# A nanobody against an acyl carrier protein

The target is an acyl carrier protein from Nocardioides sp.

Target sequence: MTDLTVKERIRAILADHAKLGTDATALSDTDDLYSAGMTSHASVTVMLACEDEWDIEFPQQMLKKSTFSSVGAIAEALAELEITDESVAS

Starting nanobody, numbered sequentially along the chain: QVQLQESGGGLVQAGDSLRLSCAASGRGIRVPEMGWFRQAPGKEREFVAASSDGDEYADSVKGRFTISRNNAKNTVYLQMNSLKPEDTAVYYCVALIYYYYSGPSSSDPQIYWGQGTQVTVSS

Predicted structure:
């Protein structure tokens, strides 16, 4: 079984939860998710799905709209919590 | 210091109604978006309803739950009708909080959770 990268797993979460009007795999790392159709409460659902995916809890200072504004922003937040391709890939 | 205060939870029988309230308080805040999530025992926290420019509902509650709010009091309500045992959960208020002095051009609102209120629906 191949391991997915953190960003591949983020895109899977977005596909399931962000209610985007486009294919999540077609988004660049920097595309703004709110401009692509993600609502504020969908971003909260995305946040919760990330917490479940990696068994983490985002600290309050990360609980802001900008943290969930792009694939890249989410990946940076996870990296600050020590969730990186190296830490999850073995 | 922002505080979210939920109320209205309790123990009811299937078919009953409950109304939850959540008030956001703090100096110099705007709360344009408020909503509800819930967490049943052993399950992930899931979306229930949100009020912003419009109202949105999870499929499992459409037609039974109604969200509304009083913007002057930064208070959101969840009217829960035709309750089922499956609705048993801790219900959490969520709010996006802006500060007035952040200006109109841009701000990065923070997401705040309430402490939760228990709803138990017995058969």
């Amino acid at each position: 079984m191949t391991d997915l990268t953190v960003k591949e797993r983020i895109r899977a979460i977005l596909a399931d939860h962000a209610k985007l009007g486009t294919d999540a795999t077609a988004l660049s790392d920097t595309d703004d998710l709110y401009s692509a159709g993600m609502t504020s409460h969908a971003s909260v659902t995305v946040m919760l799905a990330c917490e479940d995916e990696w068994d983490i809890e985002f600290p309050q200072q990360m609980l802001k709209k900008s943290t969930f504004s792009s694939v890249g922003a989410i990946a940076e937040a996870l990296a600050e919590l020590e969730i990186t391709d190296e830490s999850v890939a073995s | 210091q922002v505080q979210l205060q939920e109320s209205g939870g309790g123990l009811v029988q299937a078919g009953d109604s409950l109304r939850l309230s959540c008030a956001a308080s703090g100096r110099g805040i705007r709360v344009p978006e408020m909503g509800w999530f819930r967490q049943a025992p052993g399950k992930e926290r899931e979306f229930v309803a949100a009020s912003s420019d419009g109202d949105e509902y999870a499929d499992s509650v459409k037609g039974r739950f109604t969200i509304s709010r009083n913007n002057a009091k930064n208070t959101v309500y969840l009217q829960m009708n035709s309750l089922k045992p499956e609705d048993t959960a801790v219900y959490y208020c969520v709010a996006l909080i802006y500060y007035y002095y952040s200006g109109p051009s841009s701000s990065d609102p923070q997401i705040y959770w309430g402490q939760g209120t228990q709803v138990t629906v017995s058969s």

All structures and changes in binding described here are computed, not measured.

## CDR3 and target residues 60 to 66

For E56Q+D108Y+Y112S in the binder, the model expects binding to fall sharply. In the starting design, binder E56 hydrogen-bonds to target H41, Y112 rests against target Q60, and D108 hydrogen-bonds to target S66 and the backbone of target K65 and S66. A bulky tyrosine is unlikely to reproduce the aspartate's short-range bonds, but the variant has no reliable pose in which to check this.

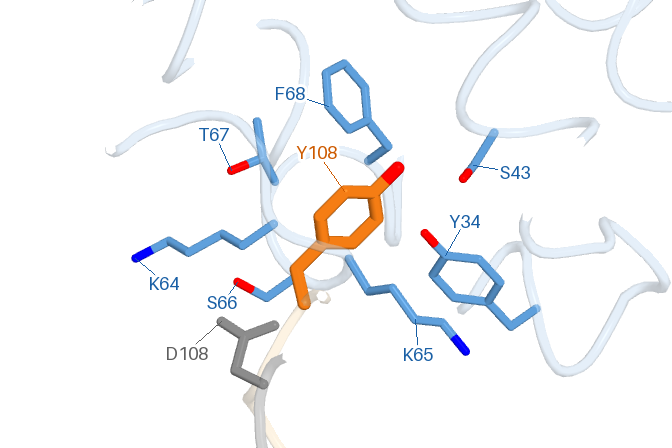
D108Y, laid onto the earlier pose near target K64, K65 and S66, with the old side chain gray, the new one orange and target residues blue. These views use one predicted model apiece and draw its polar contacts as dashes; the discussion ignores those that don't recur across predictions.

Modeling suggests that, upon D108R+P109I+Y112N, the binder loses much of its affinity. Again no dependable pose emerges. Arginine would bring a positive charge beside target K64 and K65, a plausible liability, though the other replacements may share the blame. The starting design remains the parent sequence, the best so far and the basis for comparison.

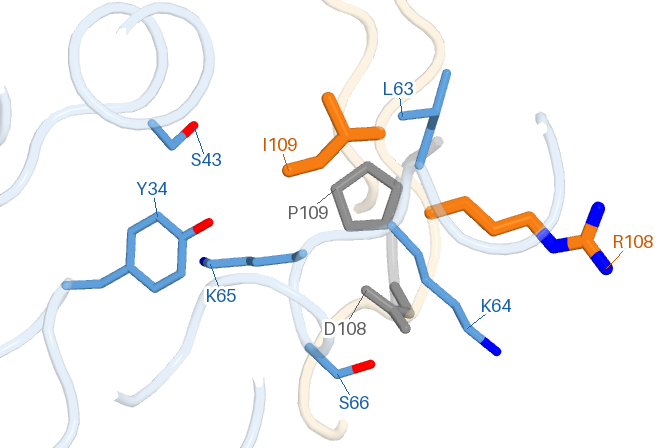
P109I and D108R near target L63, K64, K65 and S66.

Consider P109A, which improves predicted binding. Like the proline, alanine lies against target K65 and forms a backbone-to-backbone hydrogen bond with it. The unchanged contacts do not explain the gain, although removing the proline ring may let CDR3 settle more comfortably. P109A enters the parent sequence.

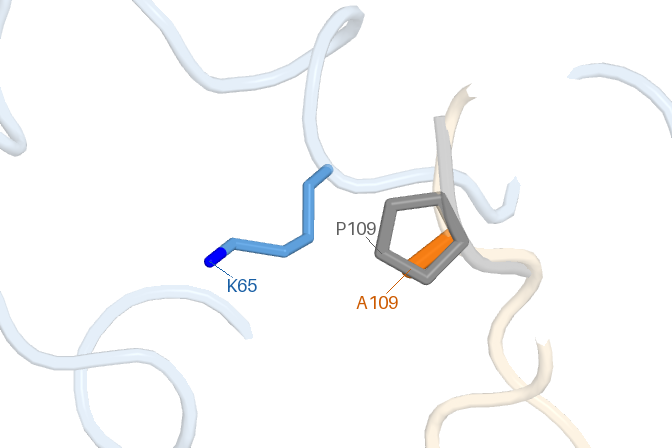
P109A beside target K65.

## Target H41 and the patch around V44

For A50E+D108G+Y112F, the model expects a steep drop in binding. Binder A50 simply touches target H41, whereas glutamate adds hydrogen bonds to its side chain and backbone. F112 keeps the contact with target Q60, but G108 gives up the aspartate's hold on target K64 and S66. That loss, or the cost of confining a charge at position 50, may outweigh the new bonds.

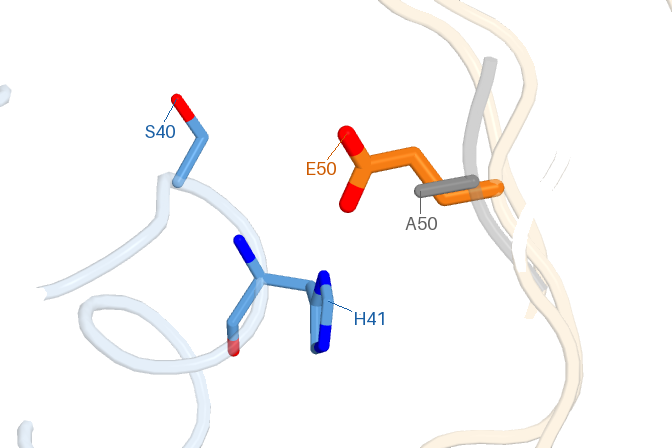
A50E near target S40 and H41.

With E56Q+I111Y+Y112N, modeling suggests that the binder loses affinity. Binder Q56 preserves the hydrogen bond to target H41. Y111 keeps the isoleucine's contacts with target V44, L63 and K64 while also reaching target S43 and K65. However, N112 only grazes target Q60, and binder A109 stops packing against target K65. These losses may matter more than the tyrosine's extra reach.

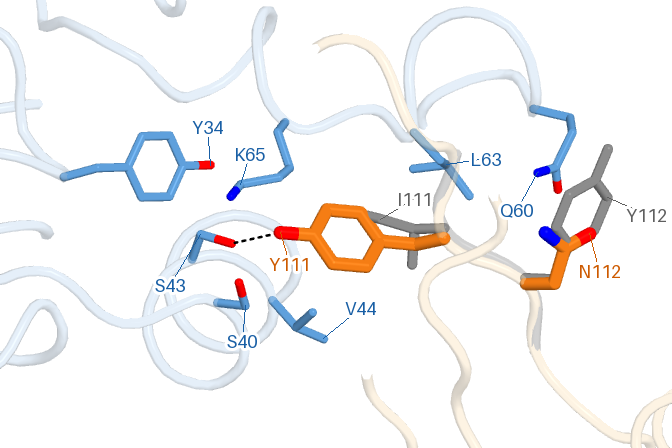
I111Y and Y112N near target S43, V44, Q60, L63 and K65.

Take I111K, which greatly worsens predicted binding and leaves no credible pose. Binder I111 sits against target V44, L63 and K64, with its backbone bonded to target Q60 and L63. Lysine probably suffers from carrying a charge into a largely nonpolar patch next to the target's own lysines.

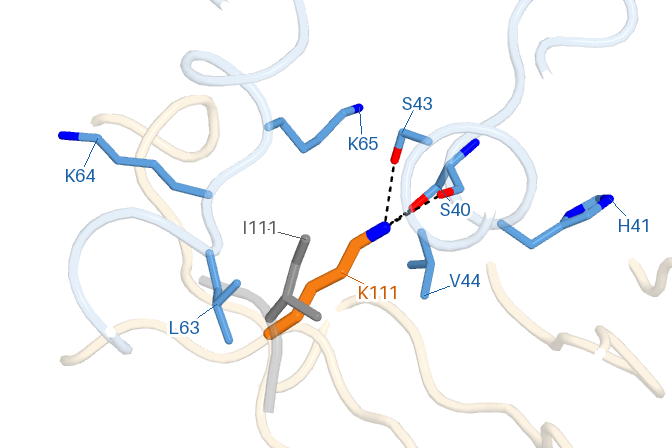
I111K near target V44, L63, K64 and K65.

## Between target S40 and K65

For P32E+E56Y+L96F, the model expects binding to rise. Binder P32 has no lasting contact, but glutamate forms a salt bridge with target K65. F96 extends the leucine's packing on that lysine to target S40 and V44, and Y56 rests on target H41 without the former hydrogen bond. Binder E33 switches its hydrogen bonding from target S40 to H41, and D108 bonds to the backbone of target K65. Charge pairing and fuller packing are both plausible contributors, and all three replacements join the parent sequence.

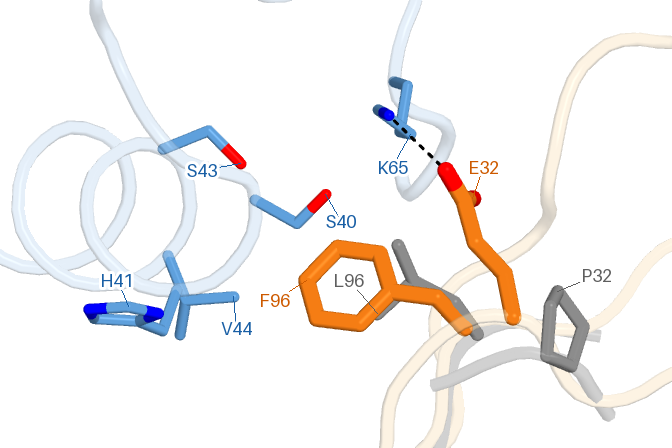
L96F and P32E near target S40, H41, V44 and K65.

Modeling suggests that, upon A50S+D108N+Y112F, the binder retains about the same affinity. N108 loses the aspartate's hydrogen bonds and only brushes target S66, but binder S107 picks up a backbone bond to that residue. S50 hydrogen-bonds to target H41 as binder E33 returns to target S40, and F112 sits more firmly on target Q60. The aspartate's bonds thus seem dispensable when others compensate. The parent sequence stays as it is.

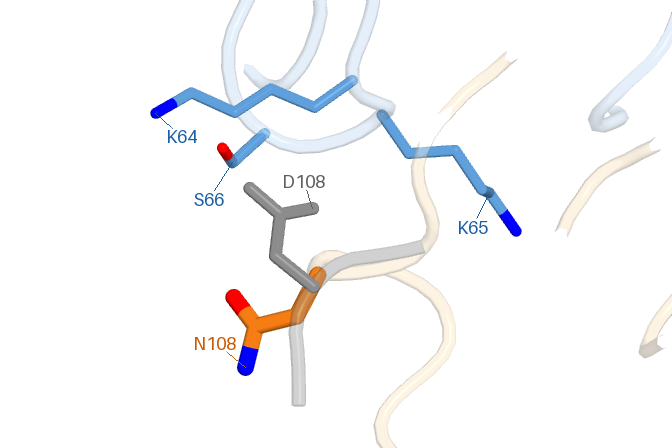
D108N near target K64, K65 and S66.

Consider Y56L+F96Y+A109S, which is predicted to weaken binding severely. Binder L56 still touches target H41, and Y96 adds a hydrogen bond to the backbone of target S40. Yet neither Y96 nor S109 packs against target K65, although S109 keeps its backbone bond. Binder I111 also leaves target K64, and E33 trades target H41 for S40. Poorer cover for the lysines' hydrocarbon stems may explain part of the decline.

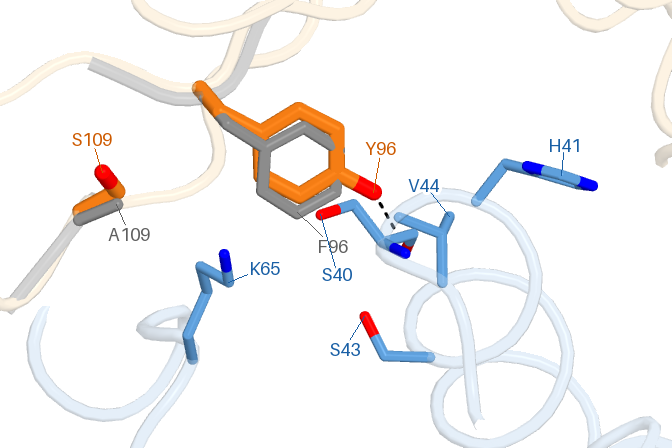
F96Y and A109S near target S40, V44 and K65.

For E32M+F96Y+Y112F, the model expects weaker binding. Methionine forfeits the salt bridge to target K65, while F112, like the tyrosine, hardly meets target Q60. Y96 keeps the ring's packing and hydrogen-bonds to target S40 and S43. Meanwhile, binder E33 shifts from target H41 to S40, and D108 loses its bond to the backbone of target K65. These changes alone cannot show which replacement is responsible.

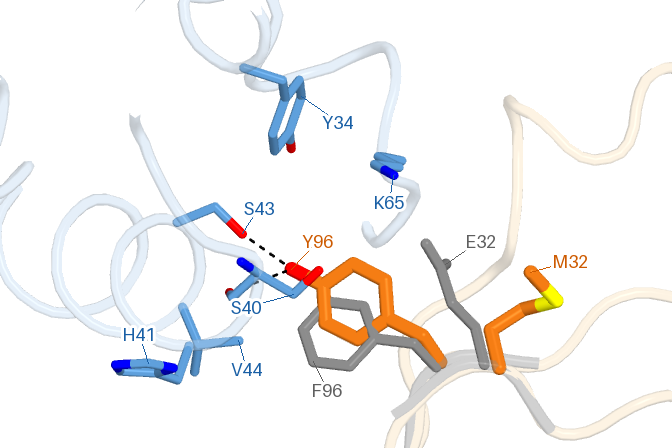
F96Y and E32M near target S40, S43, V44 and K65.

With F96Y alone, modeling suggests that the binder loses affinity, which isolates the effect of one hydroxyl group. The ring still lies against target S40, V44 and K65, and gains hydrogen bonds to target S43 and the backbone of S40. Binder D108, however, again releases the backbone of target K65. The new bonds may not repay the cost of stripping water from the hydroxyl and fitting it in.

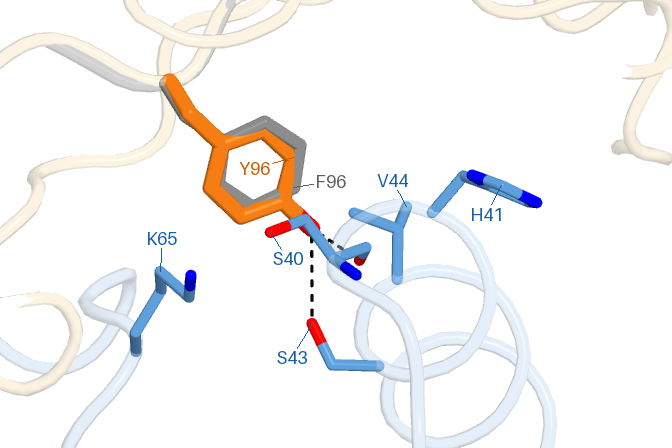
F96Y near target S40, S43, V44 and K65.

Take E33S+Y56K+F96G, which sharply reduces predicted binding. No reliable pose results, so the explanation rests on the parent sequence. Serine is probably too short for binder E33's bonds to target H41, lysine exchanges a ring beside that histidine for a positive charge, and glycine removes the side chain spanning target S40, V44 and K65.

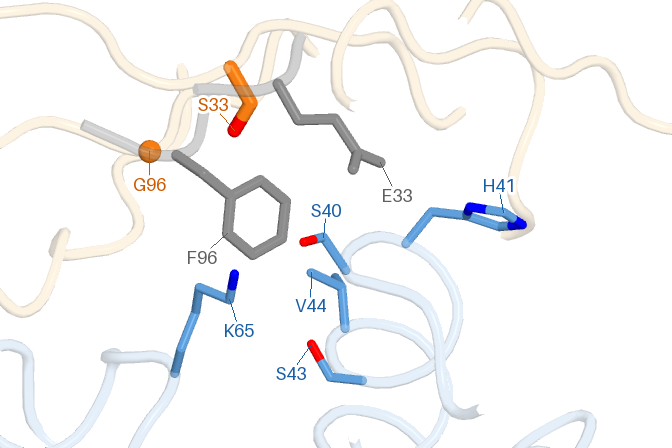
F96G and E33S near target S40, H41, V44 and K65.

## The CDR loops and target residues 60 to 65

For S102G, the model expects binding to hold. Neither residue at this CDR3 position makes a persistent contact with the target, which fits the neutral result. The parent sequence keeps its serine.

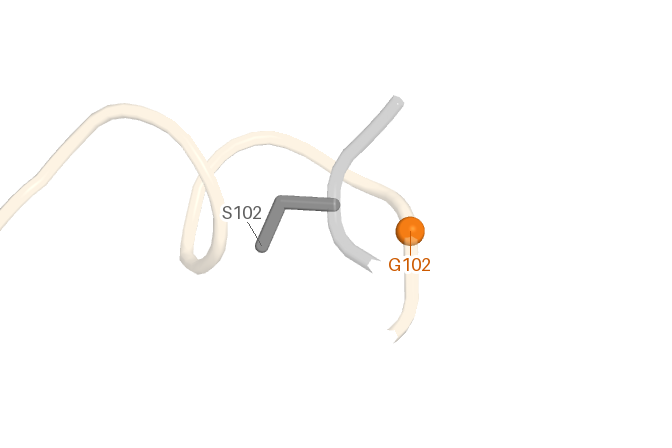
S102G, with no target residue close enough to be drawn.

Modeling suggests that, upon E32G+Q110N+I111Y, the binder roughly retains its affinity. Glycine abandons the salt bridge to target K65, and N110, like the glutamine, only skims target L63 and K64. Y111 preserves the isoleucine's contacts and adds target M47, while binder Y112 settles onto target Q60. Extra packing may offset the lost ion pair, and tyrosine appears tolerable at 111 in this setting. None of these replacements is carried forward.

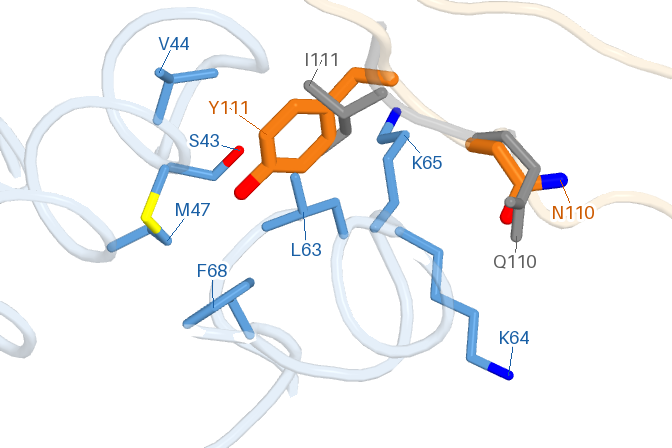
I111Y and Q110N near target V44, M47, L63 and K64.

Consider Y56N+F96Y+I111K, which makes predicted binding far worse and yields no trustworthy pose. Asparagine removes the ring beside target H41, and the other two replacements are each unfavorable alone. Lysine near target V44 and L63 is the leading suspect, since it also upsets the pose by itself.

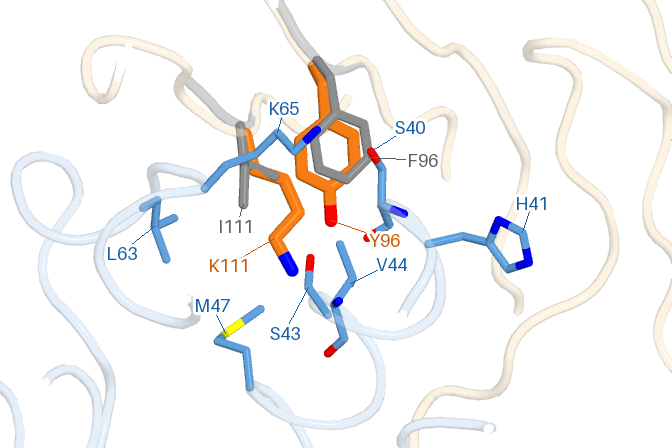
I111K and F96Y, laid onto the earlier pose near target S40, V44, L63 and K65.

For R30Y+G54K+Y99H, the model expects stronger binding. None of these binder positions has a steady target contact before or after, so the effect is presumably indirect, perhaps through loop shape. Binder E32 gains a hydrogen bond to target S40, E33 packs against target H41, and Y56 reaches target T39. In exchange, binder I111 loses its backbone bond to target Q60, and W113 leaves target L48. The three replacements pass into the parent sequence together, their separate contributions unknown.

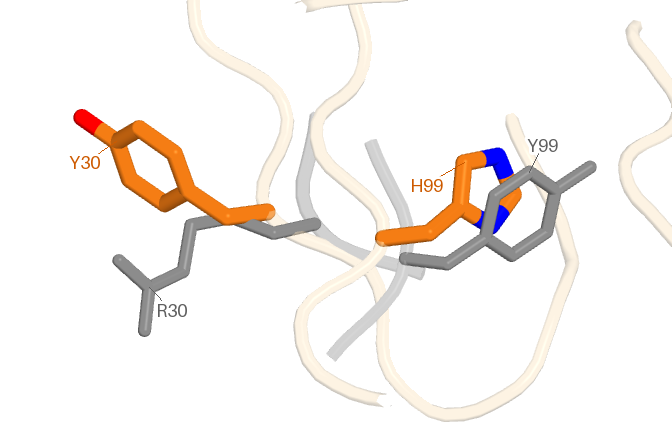
R30Y and Y99H, with no target residue close enough to be drawn.

## Target H41, K64 and their neighbors

With E32Q+A50P+D108R, modeling suggests that the binder loses a great deal of affinity. Q32 reduces the salt bridge with target K65 to a hydrogen bond, P50 scarcely reaches target H41, and R108 gives up the aspartate's bonds and only grazes target K64. Binder E33 moves its hydrogen bonding from target H41 to S40, and D55 gains a bond to target T39. Removing two negative charges and adding a positive one probably suits the target's lysine pair poorly.

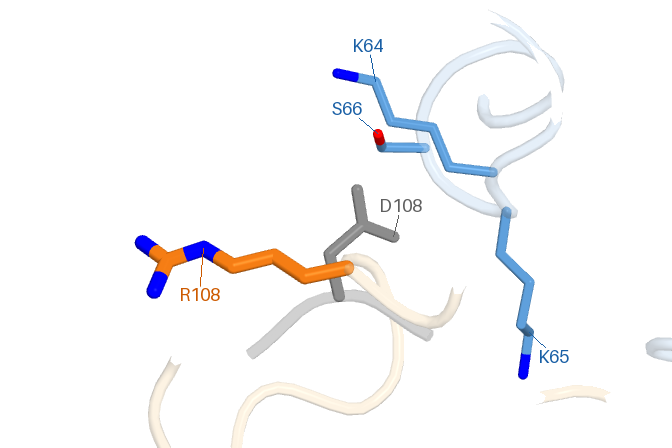
D108R near target K64, K65 and S66.

Take E33Y+A50Q+F96Y, which causes a large predicted loss of binding. Binder Y33 touches target S40 but lacks the glutamate's bonds to target H41, and Y96 also loses touch with that histidine. Binder E32 lets go of target S40. New backbone-directed bonds, from Q50 to target H41 and Y96 to target S40, apparently fail to compensate, as does the restored bond between binder I111 and target Q60. Larger side chains may crowd this region.

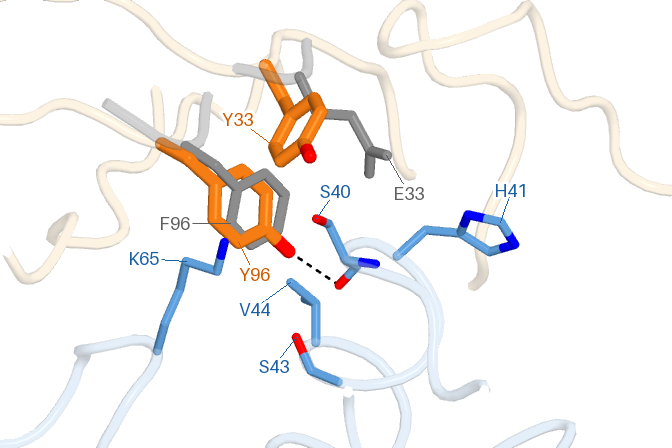
F96Y and E33Y near target S40, H41, V44 and K65.

For Q110E, the model expects little change in binding. Glutamate, like glutamine, makes only glancing contact with target L63 and K64. No salt bridge forms, suggesting that proximity to a lysine is not enough for an acid to help. The replacement is not kept.

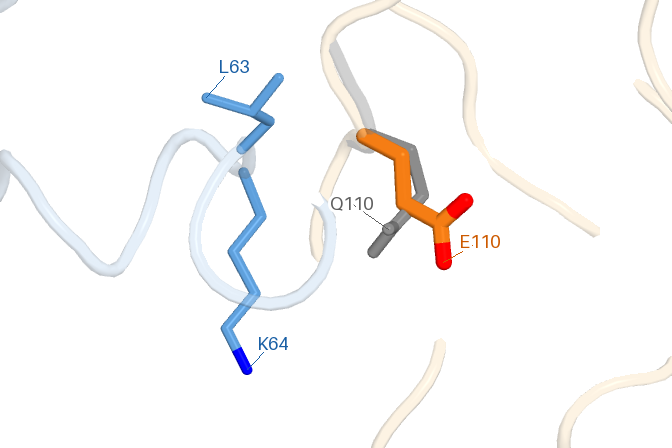
Q110E near target L63 and K64.

## The whole interface

The best design carries R30Y+P32E+G54K+E56Y+L96F+Y99H+P109A. It has a confidently modeled interface and is predicted to bind far better than the starting nanobody.

Final sequence: QVQLQESGGGLVQAGDSLRLSCAASGRGIYVEEMGWFRQAPGKEREFVAASSDKDYYADSVKGRFTISRNNAKNTVYLQMNSLKPEDTAVYYCVAFIYHYYSGPSSSDAQIYWGQGTQVTVSS

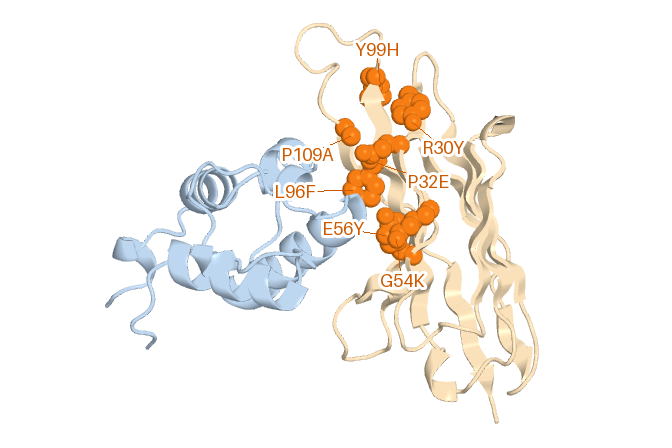
The final complex, with the target pale blue, the binder pale orange and side chains that differ from the start as orange spheres.

The predictions favor nonpolar cover for the helical face containing target V44, M47 and L48. Binder framework residues F37 and W113 supply part of it, though neither is varied here. Phenylalanine is preferred to tyrosine at binder 96, and position 111 suits isoleucine or, in some settings, tyrosine.

Around target S40 and H41, the favored arrangement combines hydrogen bonds from binder E33, aromatic packing from F47 and Y56, and a small residue at 50, alanine or serine. Along target L63 to S66, it pairs backbones through binder 109 and 111, with alanine preferred to proline at 109. Acids at binder 32 and 108 complement the target's lysines, although each can be lost in designs that gain contacts elsewhere.

The predictions argue against lysine at 111 and a hydroxyl on the ring at 96. Less directly, because these come only in combinations, they disfavor arginine, tyrosine or glycine at 108, replacing E33, and larger residues at 50. Across this surface, they favor close packing and compatible charge over simply adding hydrogen bonds.